The SCAN box domain of mouse neurotrophin receptor-interacting factor 1 poses a mixed chemical problem. Its helices expose nonpolar side chains interspersed with arginines and lysines, and a neighboring loop presents a tyrosine. A binder has to cover the oily surface while leaving the polar groups with partners or access to water.

Target sequence: RQKFRHFQYEESAGPQKAMSQLRKLCHQWLQPNTRSKKQILELLVLEQFLNALPEKFRVWVESQHPEDCKAVVALLENMTSVS

Starting design, a helical minibinder of 88 residues: GKEEYKKLVKELEEAALKYGKIASEMGLNDAAGKILETFVYIEAILMLLIDDDPDDELNEEEIEFLENLAEDQVKYFRQLIKEVEEAN

Predicted starting complex, target first:
Amino acid sequence: RQKFRHFQYEESAGPQKAMSQLRKLCHQWLQPNTRSKKQILELLVLEQFLNALPEKFRVWVESQHPEDCKAVVALLENMTSVS
Amino acid sequence: GKEEYKKLVKELEEAALKYGKIASEMGLNDAAGKILETFVYIEAILMLLIDDDPDDELNEEEIEFLENLAEDQVKYFRQLIKEVEEAN
């Protein structure tokens, strides 16, 4: 589950605190202190791929917690089997 | 270059705080959240381009991907700002 993209702004917190929390969530997601740039790039590519999916597939695919684009392709190929 | 990306991060941070506050005061909490989220996303992308680590380098195609992604996100960010300005 990607908490960064599900962040909900609370008026009482104010923009400074919201930005601080968003940075914290972003670091939990990307882990820039432990991941290489290439590893972070792979996460960004994965997110862009998921965002490009039609909505009817995206929610289910995201629920499977795919680790990379290869996993997403495998899920989609299984779904496109005619039932 | 890298100095241009550092200046852009500072510019967008200032805009995100300013217009996040304006949107929040107008009761547009979803817009405020999206403005701040989009800035933090852009910041993360640009920090990959700014970081100068000879042991952790990106190739030309990877850099182009990040630059194109950042450009698209900056366009989206500025559209969000414009919508807040027009609503205000």

All structures and binding outcomes here are computed predictions, not measurements. Each trial modifies the working design, meaning the best so far, which is initially the starting sequence.

## Trial 1: N29F and D56H

Binder N29, in helix 2, touches target Y9. Binder loop residue D56 lies against target S36 and K37, hydrogen-bonding with the latter. What is the predicted impact of N29F with D56H on binding strength?

Result: Predicted strength is essentially unaffected, and the working design stays. F29 reaches target Y9 and E11, while H56 shifts to K38. Target K37 loses its bonds to position 56 and its salt bridge with binder D51, but new contacts from binder D53 and E57 may compensate.

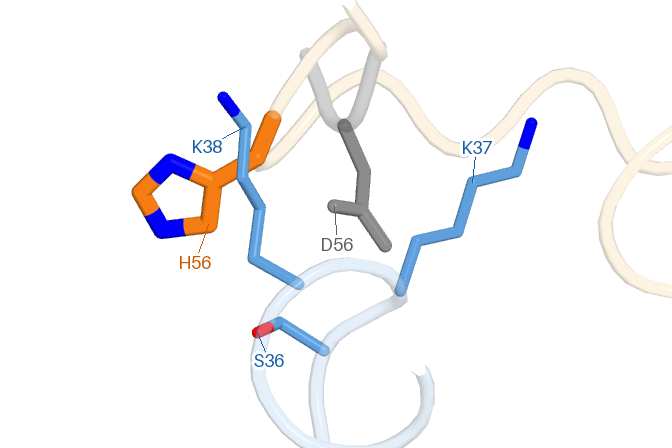
D56H beside target S36, K37 and K38, with the old side chain gray, the new one orange and target residues blue. Dashes in these pictures mark polar contacts in a single prediction; the text follows the consensus of the predictions, so the two can differ.

## Trial 2: A32F and L36F

In binder helix 2, A32 touches target Y9, and L36 touches Y9, P15 and M19. Is the A32F/L36F variant predicted to be affinity-enhancing, affinity-reducing or neutral?

Result: Affinity-reducing in the model, so it is discarded. Both rings reach target P15 and A18, but Y9 loses contact with binder positions 24, 29, 32 and 36. The added bulk probably disrupts the fit around this tyrosine.

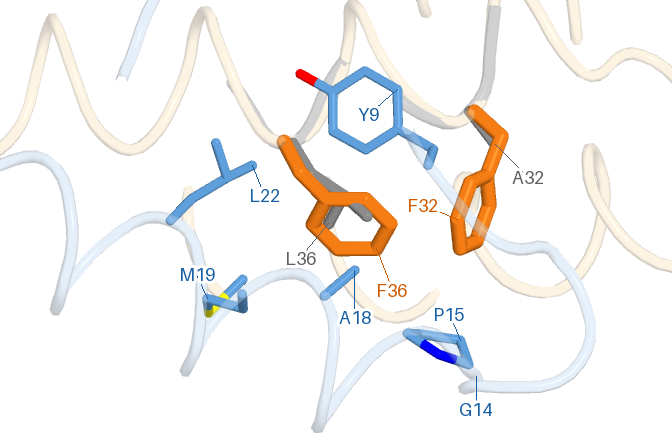
A32F and L36F near target Y9, P15, A18 and M19.

## Trial 3: A32F and E62D

Binder A32 rests against target Y9, while E62 in helix 3 touches target L41 and forms a salt bridge with K38. Claim: the A32F/E62D variant is a better predicted binder than the working design. Agree or disagree?

Result: Disagree; it is predicted to bind worse and is dropped. D62 keeps both partners. F32 adds target G14, P15 and A18, but binder S24 and N29 again lose Y9. The repetition casts suspicion on A32F, although it is not tested alone.

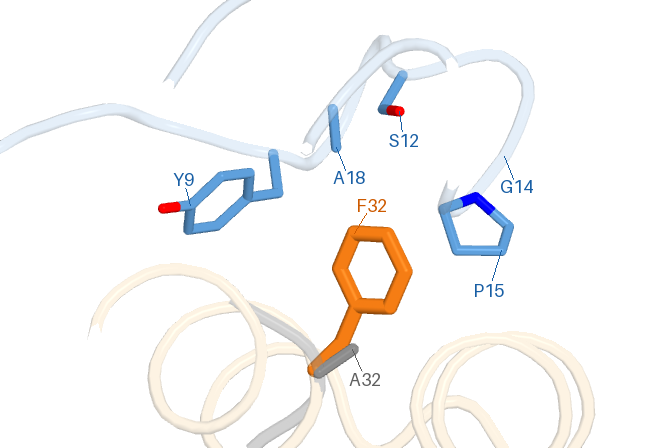
A32F among target Y9, G14, P15 and A18.

## Trial 4: Y5D

Binder Y5, in helix 1, has no steady contact with the target. Would Y5D be expected to tighten or loosen the grip?

Result: Tighten it slightly, by prediction, and Y5D joins the working design. D5 makes no steady contact either, and binder Y41 stops resting against target E47. The contacts do not explain the gain.

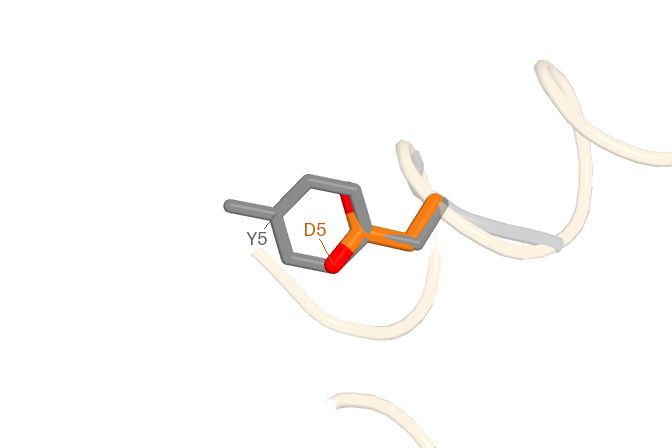
Y5D, with no target residue close enough to be drawn.

## Trial 5: S24K

Binder S24, in helix 1, touches and hydrogen-bonds to target Y9. Is it correct to say that S24K outperforms the working design in predicted binding?

Result: Incorrect; it underperforms slightly in the model, so serine stays. K24 trades the Y9 hydrogen bond for one to the target E10 backbone and a salt bridge with E11. Binder N29 loses target Y9, and L36 loses P15 and M19, which may outweigh the polar gains.

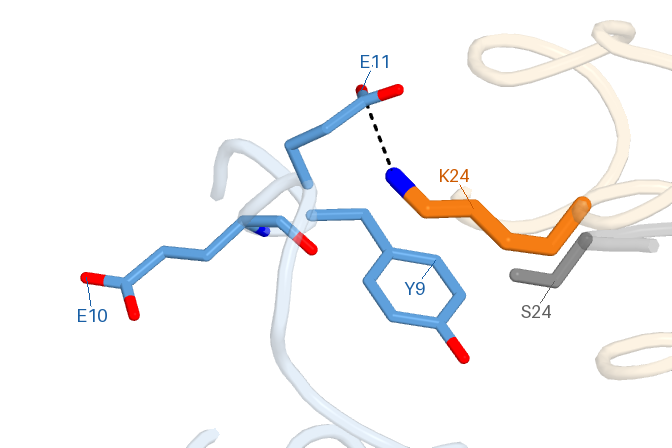
S24K beside target Y9, E10 and E11.

## Trial 6: E37D

Binder E37, in helix 2, lies against target F4, R5 and L22, forming a salt bridge with R5. How does E37D affect predicted binding strength?

Result: Predicted strength is about the same, and E37 stays. The shorter D37 keeps target F4 and L22 but loses R5, suggesting that this salt bridge brings little net benefit.

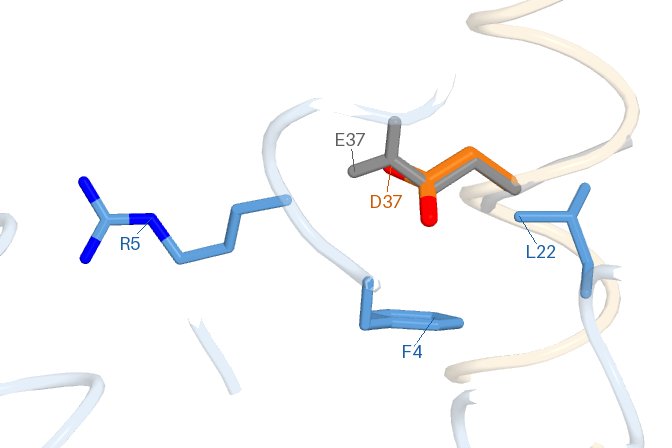
E37D with target F4, R5 and L22.

## Trial 7: S24R and N29M

Binder S24 and N29 both touch target Y9, the serine also hydrogen-bonding to it. Would you classify S24R with N29M as enhancing, reducing or neutral for predicted affinity?

Result: Neutral by prediction, and neither is kept. R24 exchanges the Y9 hydrogen bond for bonds to the target backbone at E11, S12 and A13, while M29 touches Y9 and E11. The cost of immobilizing long, flexible side chains may cancel these gains.

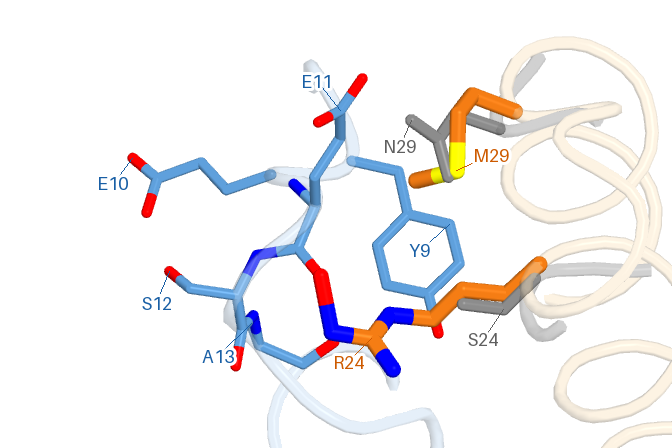
S24R and N29M along the target stretch from Y9 to A13.

## Trial 8: S24Y and N59W

Binder S24 hydrogen-bonds to target Y9, and binder loop residue N59 only grazes target K38. Claim: S24Y with N59W improves predicted binding. Agree or disagree?

Result: Disagree; modelled binding is slightly worse, and both are dropped. Y24 touches target Y9 without the hydrogen bond, W59 remains marginal, and binder L58 loses target K38. Neither ring finds a new partner, though their effects cannot be separated.

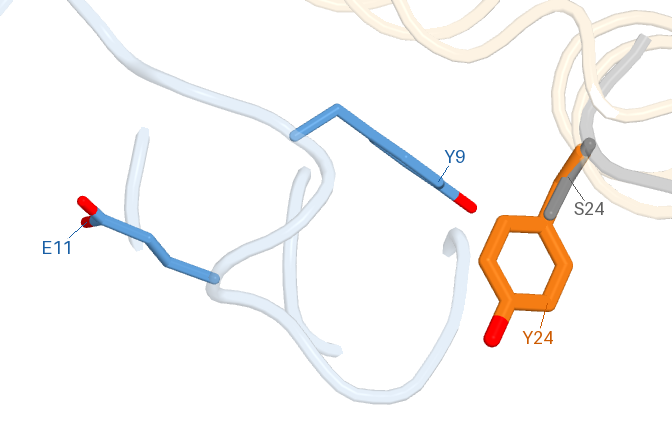
S24Y near target Y9 and E11.

## Trial 9: G20F

Binder G20, in helix 1, makes only faint contact with target Y9 and P15. Would G20F tighten or loosen the modelled grip?

Result: Loosen it, in the prediction, so glycine stays. F20 presses against target Y9, P15 and A18, but binder S24 and N29 lose Y9. As in the A32F variants, a ring seems to displace the tyrosine from its existing partners.

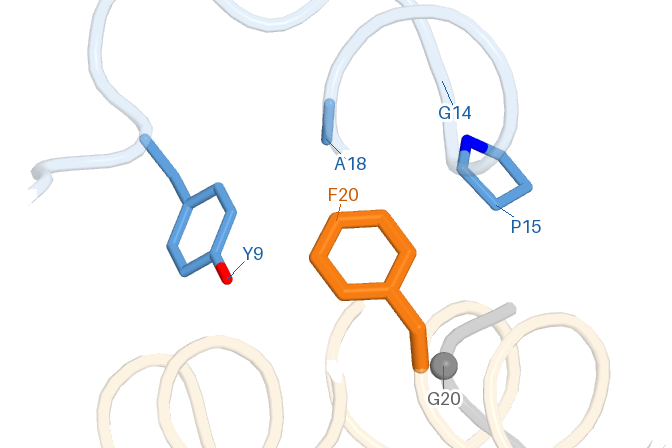
G20F among target Y9, G14, P15 and A18.

## Trial 10: A32L

Binder A32 offers just a methyl group to target Y9. Is it correct to expect A32L to outperform the working design in binding?

Result: Incorrect; predicted performance is on par, and alanine stays. L32 still touches target Y9. Binder S24 loses its hydrogen bond to Y9, and helix 1 sheds some contact with target P15 and M19. Yet S24 and N29 remain against the tyrosine, which may be why leucine is tolerated.

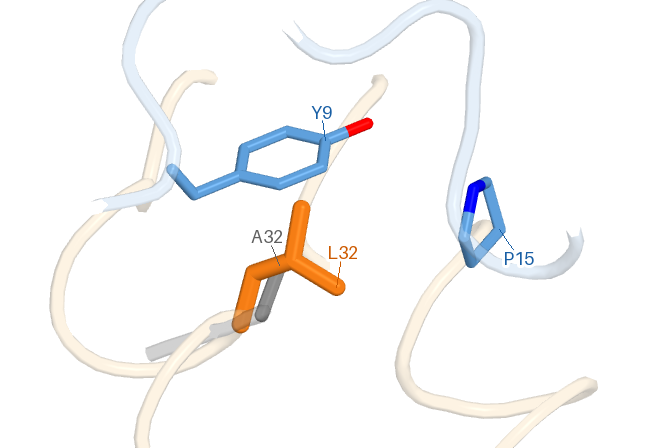
A32L beside target Y9 and P15.

## Trial 11: A16K and E57Q

Binder A16, in helix 1, brushes target M19, and binder loop residue E57 scarcely reaches target K38. What is the predicted impact of A16K with E57Q on binding strength?

Result: Predicted strength decreases, and both are discarded. K16 contacts target M19 but puts positive charge near R23, and binder E13 loses both M19 and its salt bridge with R23. Q57 remains peripheral. Repulsion is a plausible cause, although the lysine is not tested alone.

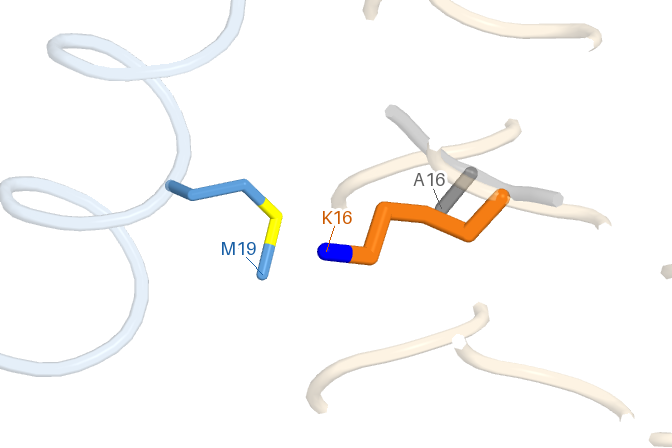
A16K next to target M19.

## Trial 12: D51Q

Binder loop residue D51 lies against target K37, making a salt bridge and a backbone hydrogen bond. Is D51Q expected to be affinity-enhancing, affinity-reducing or neutral?

Result: Neutral in the model, so D51 stays. Q51 retains only the backbone bond. The salt bridge appears dispensable, perhaps because water competes well for charges on a loop.

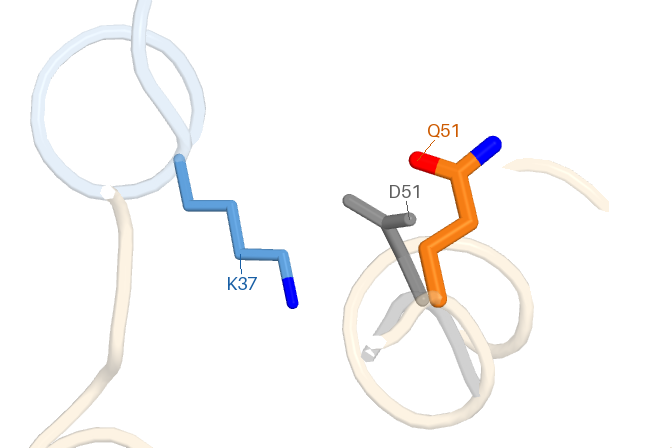
D51Q next to target K37.

## Trial 13: K21L

Binder K21, in helix 1, makes glancing contact with target P15. Claim: K21L gives a better predicted binder. Agree or disagree?

Result: Disagree; predicted binding is about equal, and the substitution is not kept. L21 settles against target P15, but binder Y41 loses its hydrogen bond to target E47, and binder E37 has less contact with R5. Gains and losses may balance.

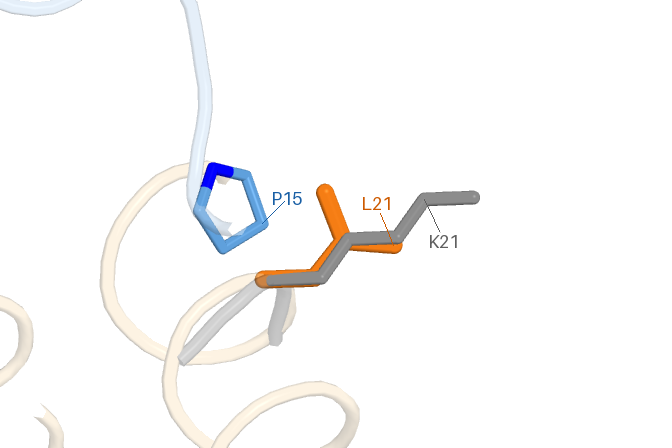
K21L beside target P15.

## Trial 14: K21Q and S24D

Binder K21 skims target P15, while S24 touches and hydrogen-bonds to target Y9. Would K21Q with S24D tighten or loosen the predicted grip?

Result: Tighten it slightly in the model, and both join Y5D in the working design. Q21 rests against target P15, and D24 preserves both interactions with Y9, unlike the larger replacements tried there. Adding contact without disturbing the tyrosine may explain the gain, but neither substitution can be credited alone.

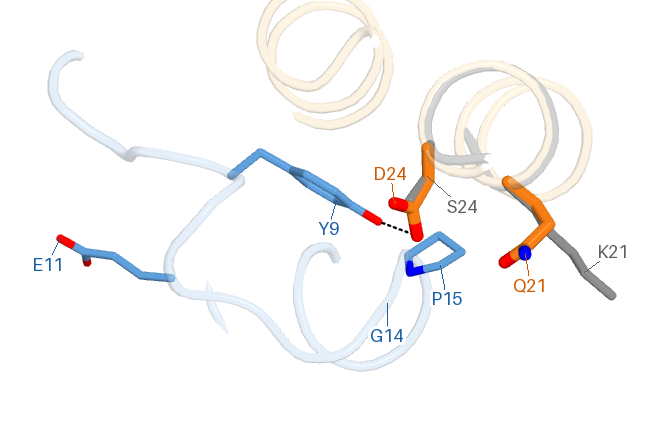
K21Q and S24D near target Y9, E11, G14 and P15.

## Trial 15: E13Q

Binder E13, in helix 1, touches target M19 and forms a salt bridge with R23. Is it correct to say that E13Q outperforms the working design in modelled binding?

Result: Incorrect; computed performance is on par, and E13 stays. Q13 keeps target M19 and hydrogen-bonds to R23, so a neutral polar partner apparently suffices here.

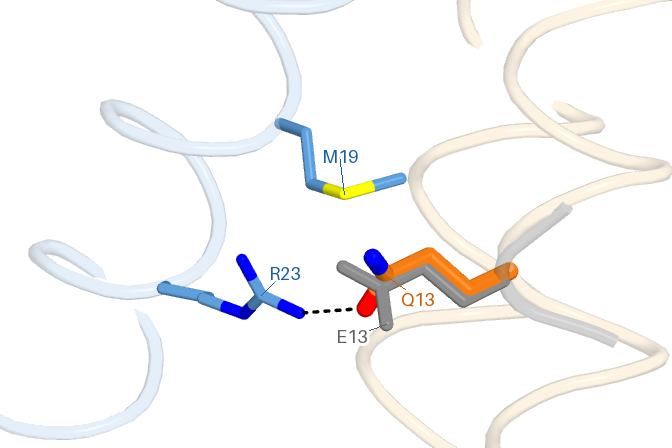
E13Q with target M19 and R23.

## Trial 16: F39Y and V40I

In binder helix 2, F39 touches target M19, and V40 sits among target F4, L22, R23 and C26. How do F39Y and V40I together affect predicted binding strength?

Result: Predicted strength is essentially unaffected, and neither is kept. All these contacts persist, and I40 adds target M19. The modest enlargements probably add little to an already covered patch.

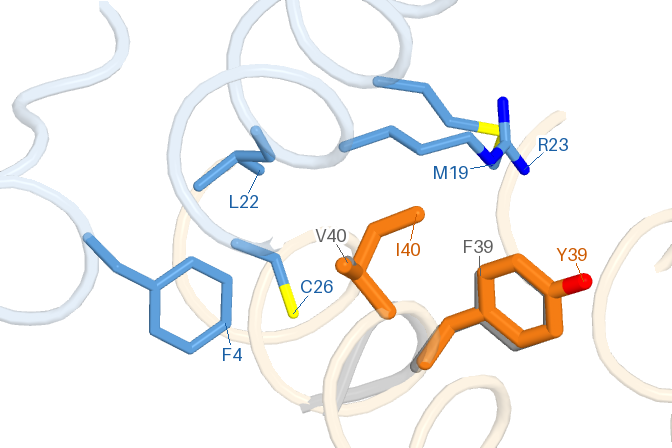
F39Y and V40I against target F4, M19, L22, R23 and C26.

## Trial 17: E37Q

Binder E37 contacts target F4 and L22 and pairs its charge with R5. Is E37Q predicted to be affinity-enhancing, affinity-reducing or neutral?

Result: Affinity-enhancing by prediction, and it enters the working design. Q37 keeps target F4 and L22 and replaces the salt bridge with hydrogen bonds to the backbone of F4 and R5. Binder L69 gains target L44, while Y41 loses R5 and its bond to E47. An amide can donate hydrogen bonds to backbone carbonyls, as a carboxylate cannot, which may explain why glutamine helps where aspartate makes no difference.

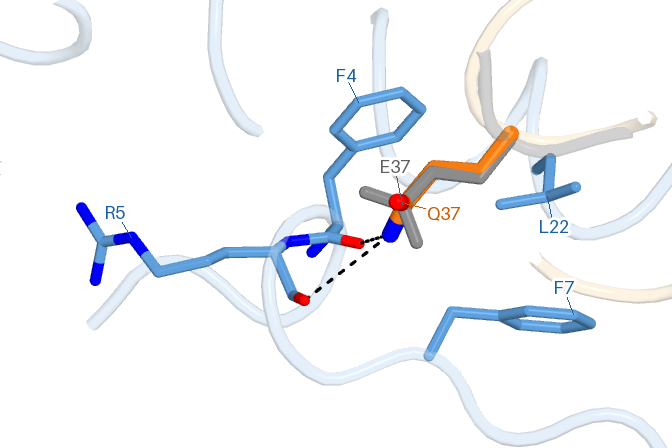
E37Q among target F4, R5, F7 and L22.

## Trial 18: F65Y

Binder F65, in helix 3, covers target L41 and V45. Claim: F65Y is a better predicted binder than the working design. Agree or disagree?

Result: Disagree; it is predicted to be about equal, so F65 stays. Y65 covers the same residues, and its hydroxyl makes no hydrogen bond to the target, suggesting that the ring does the work.

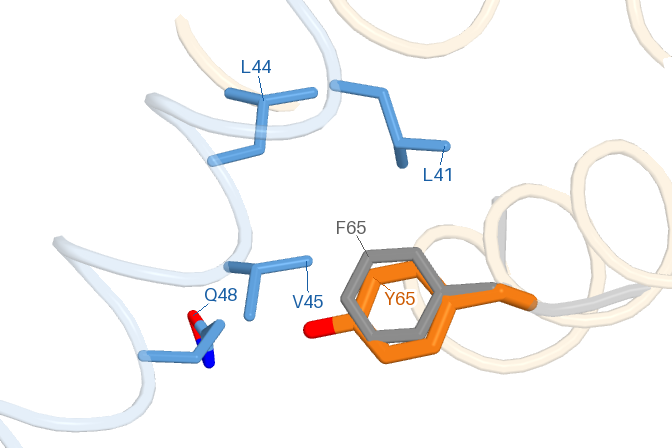
F65Y near target L41, L44, V45 and Q48.

## What this target wants

The best design carries Y5D, K21Q, S24D and E37Q. It is predicted to bind far better than the starting design, and its interface is modelled with confidence.

Final sequence: GKEEDKKLVKELEEAALKYGQIADEMGLNDAAGKILQTFVYIEAILMLLIDDDPDDELNEEEIEFLENLAEDQVKYFRQLIKEVEEAN

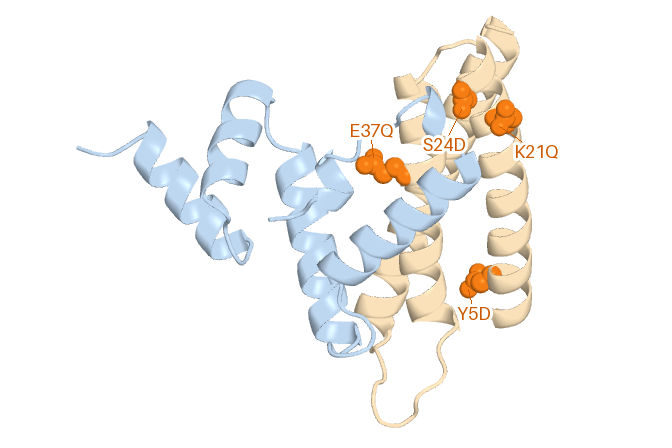
The final complex, with the target pale blue, the binder pale orange and the side chains of Y5D, K21Q, S24D and E37Q as orange spheres.

The predictions favor a largely nonpolar interface centered on helix 2. Binder L17, L36, F39 and V40 cover the target surface around P15, M19 and L22. Binder Y41 meets target F4, W29 and L44 and hydrogen-bonds to Q48, while binder L48, F65, L66 and L69 cover target I40, L41, L44 and V45. Most of these positions are never varied on their own, so their importance is inferred from contacts.

Around this core, the predictions favor glutamine at binder position 37 to bond with the target backbone and, more modestly, a short hydrogen-bonding residue at 24 together with glutamine at 21. Aspartate at 5 helps slightly for reasons unknown. Binder E13 and E43 pair with target R23, and binder D51 with target K37, though glutamine serves about as well at either 13 or 51.

The predictions disfavor phenylalanine at binder position 20 and probably at 32, where small residues leave room for target Y9. They also lean against lysine or tyrosine at 24, and against positive charge at 16, near target R23. New contacts that pull target Y9 away from its existing partners are best avoided.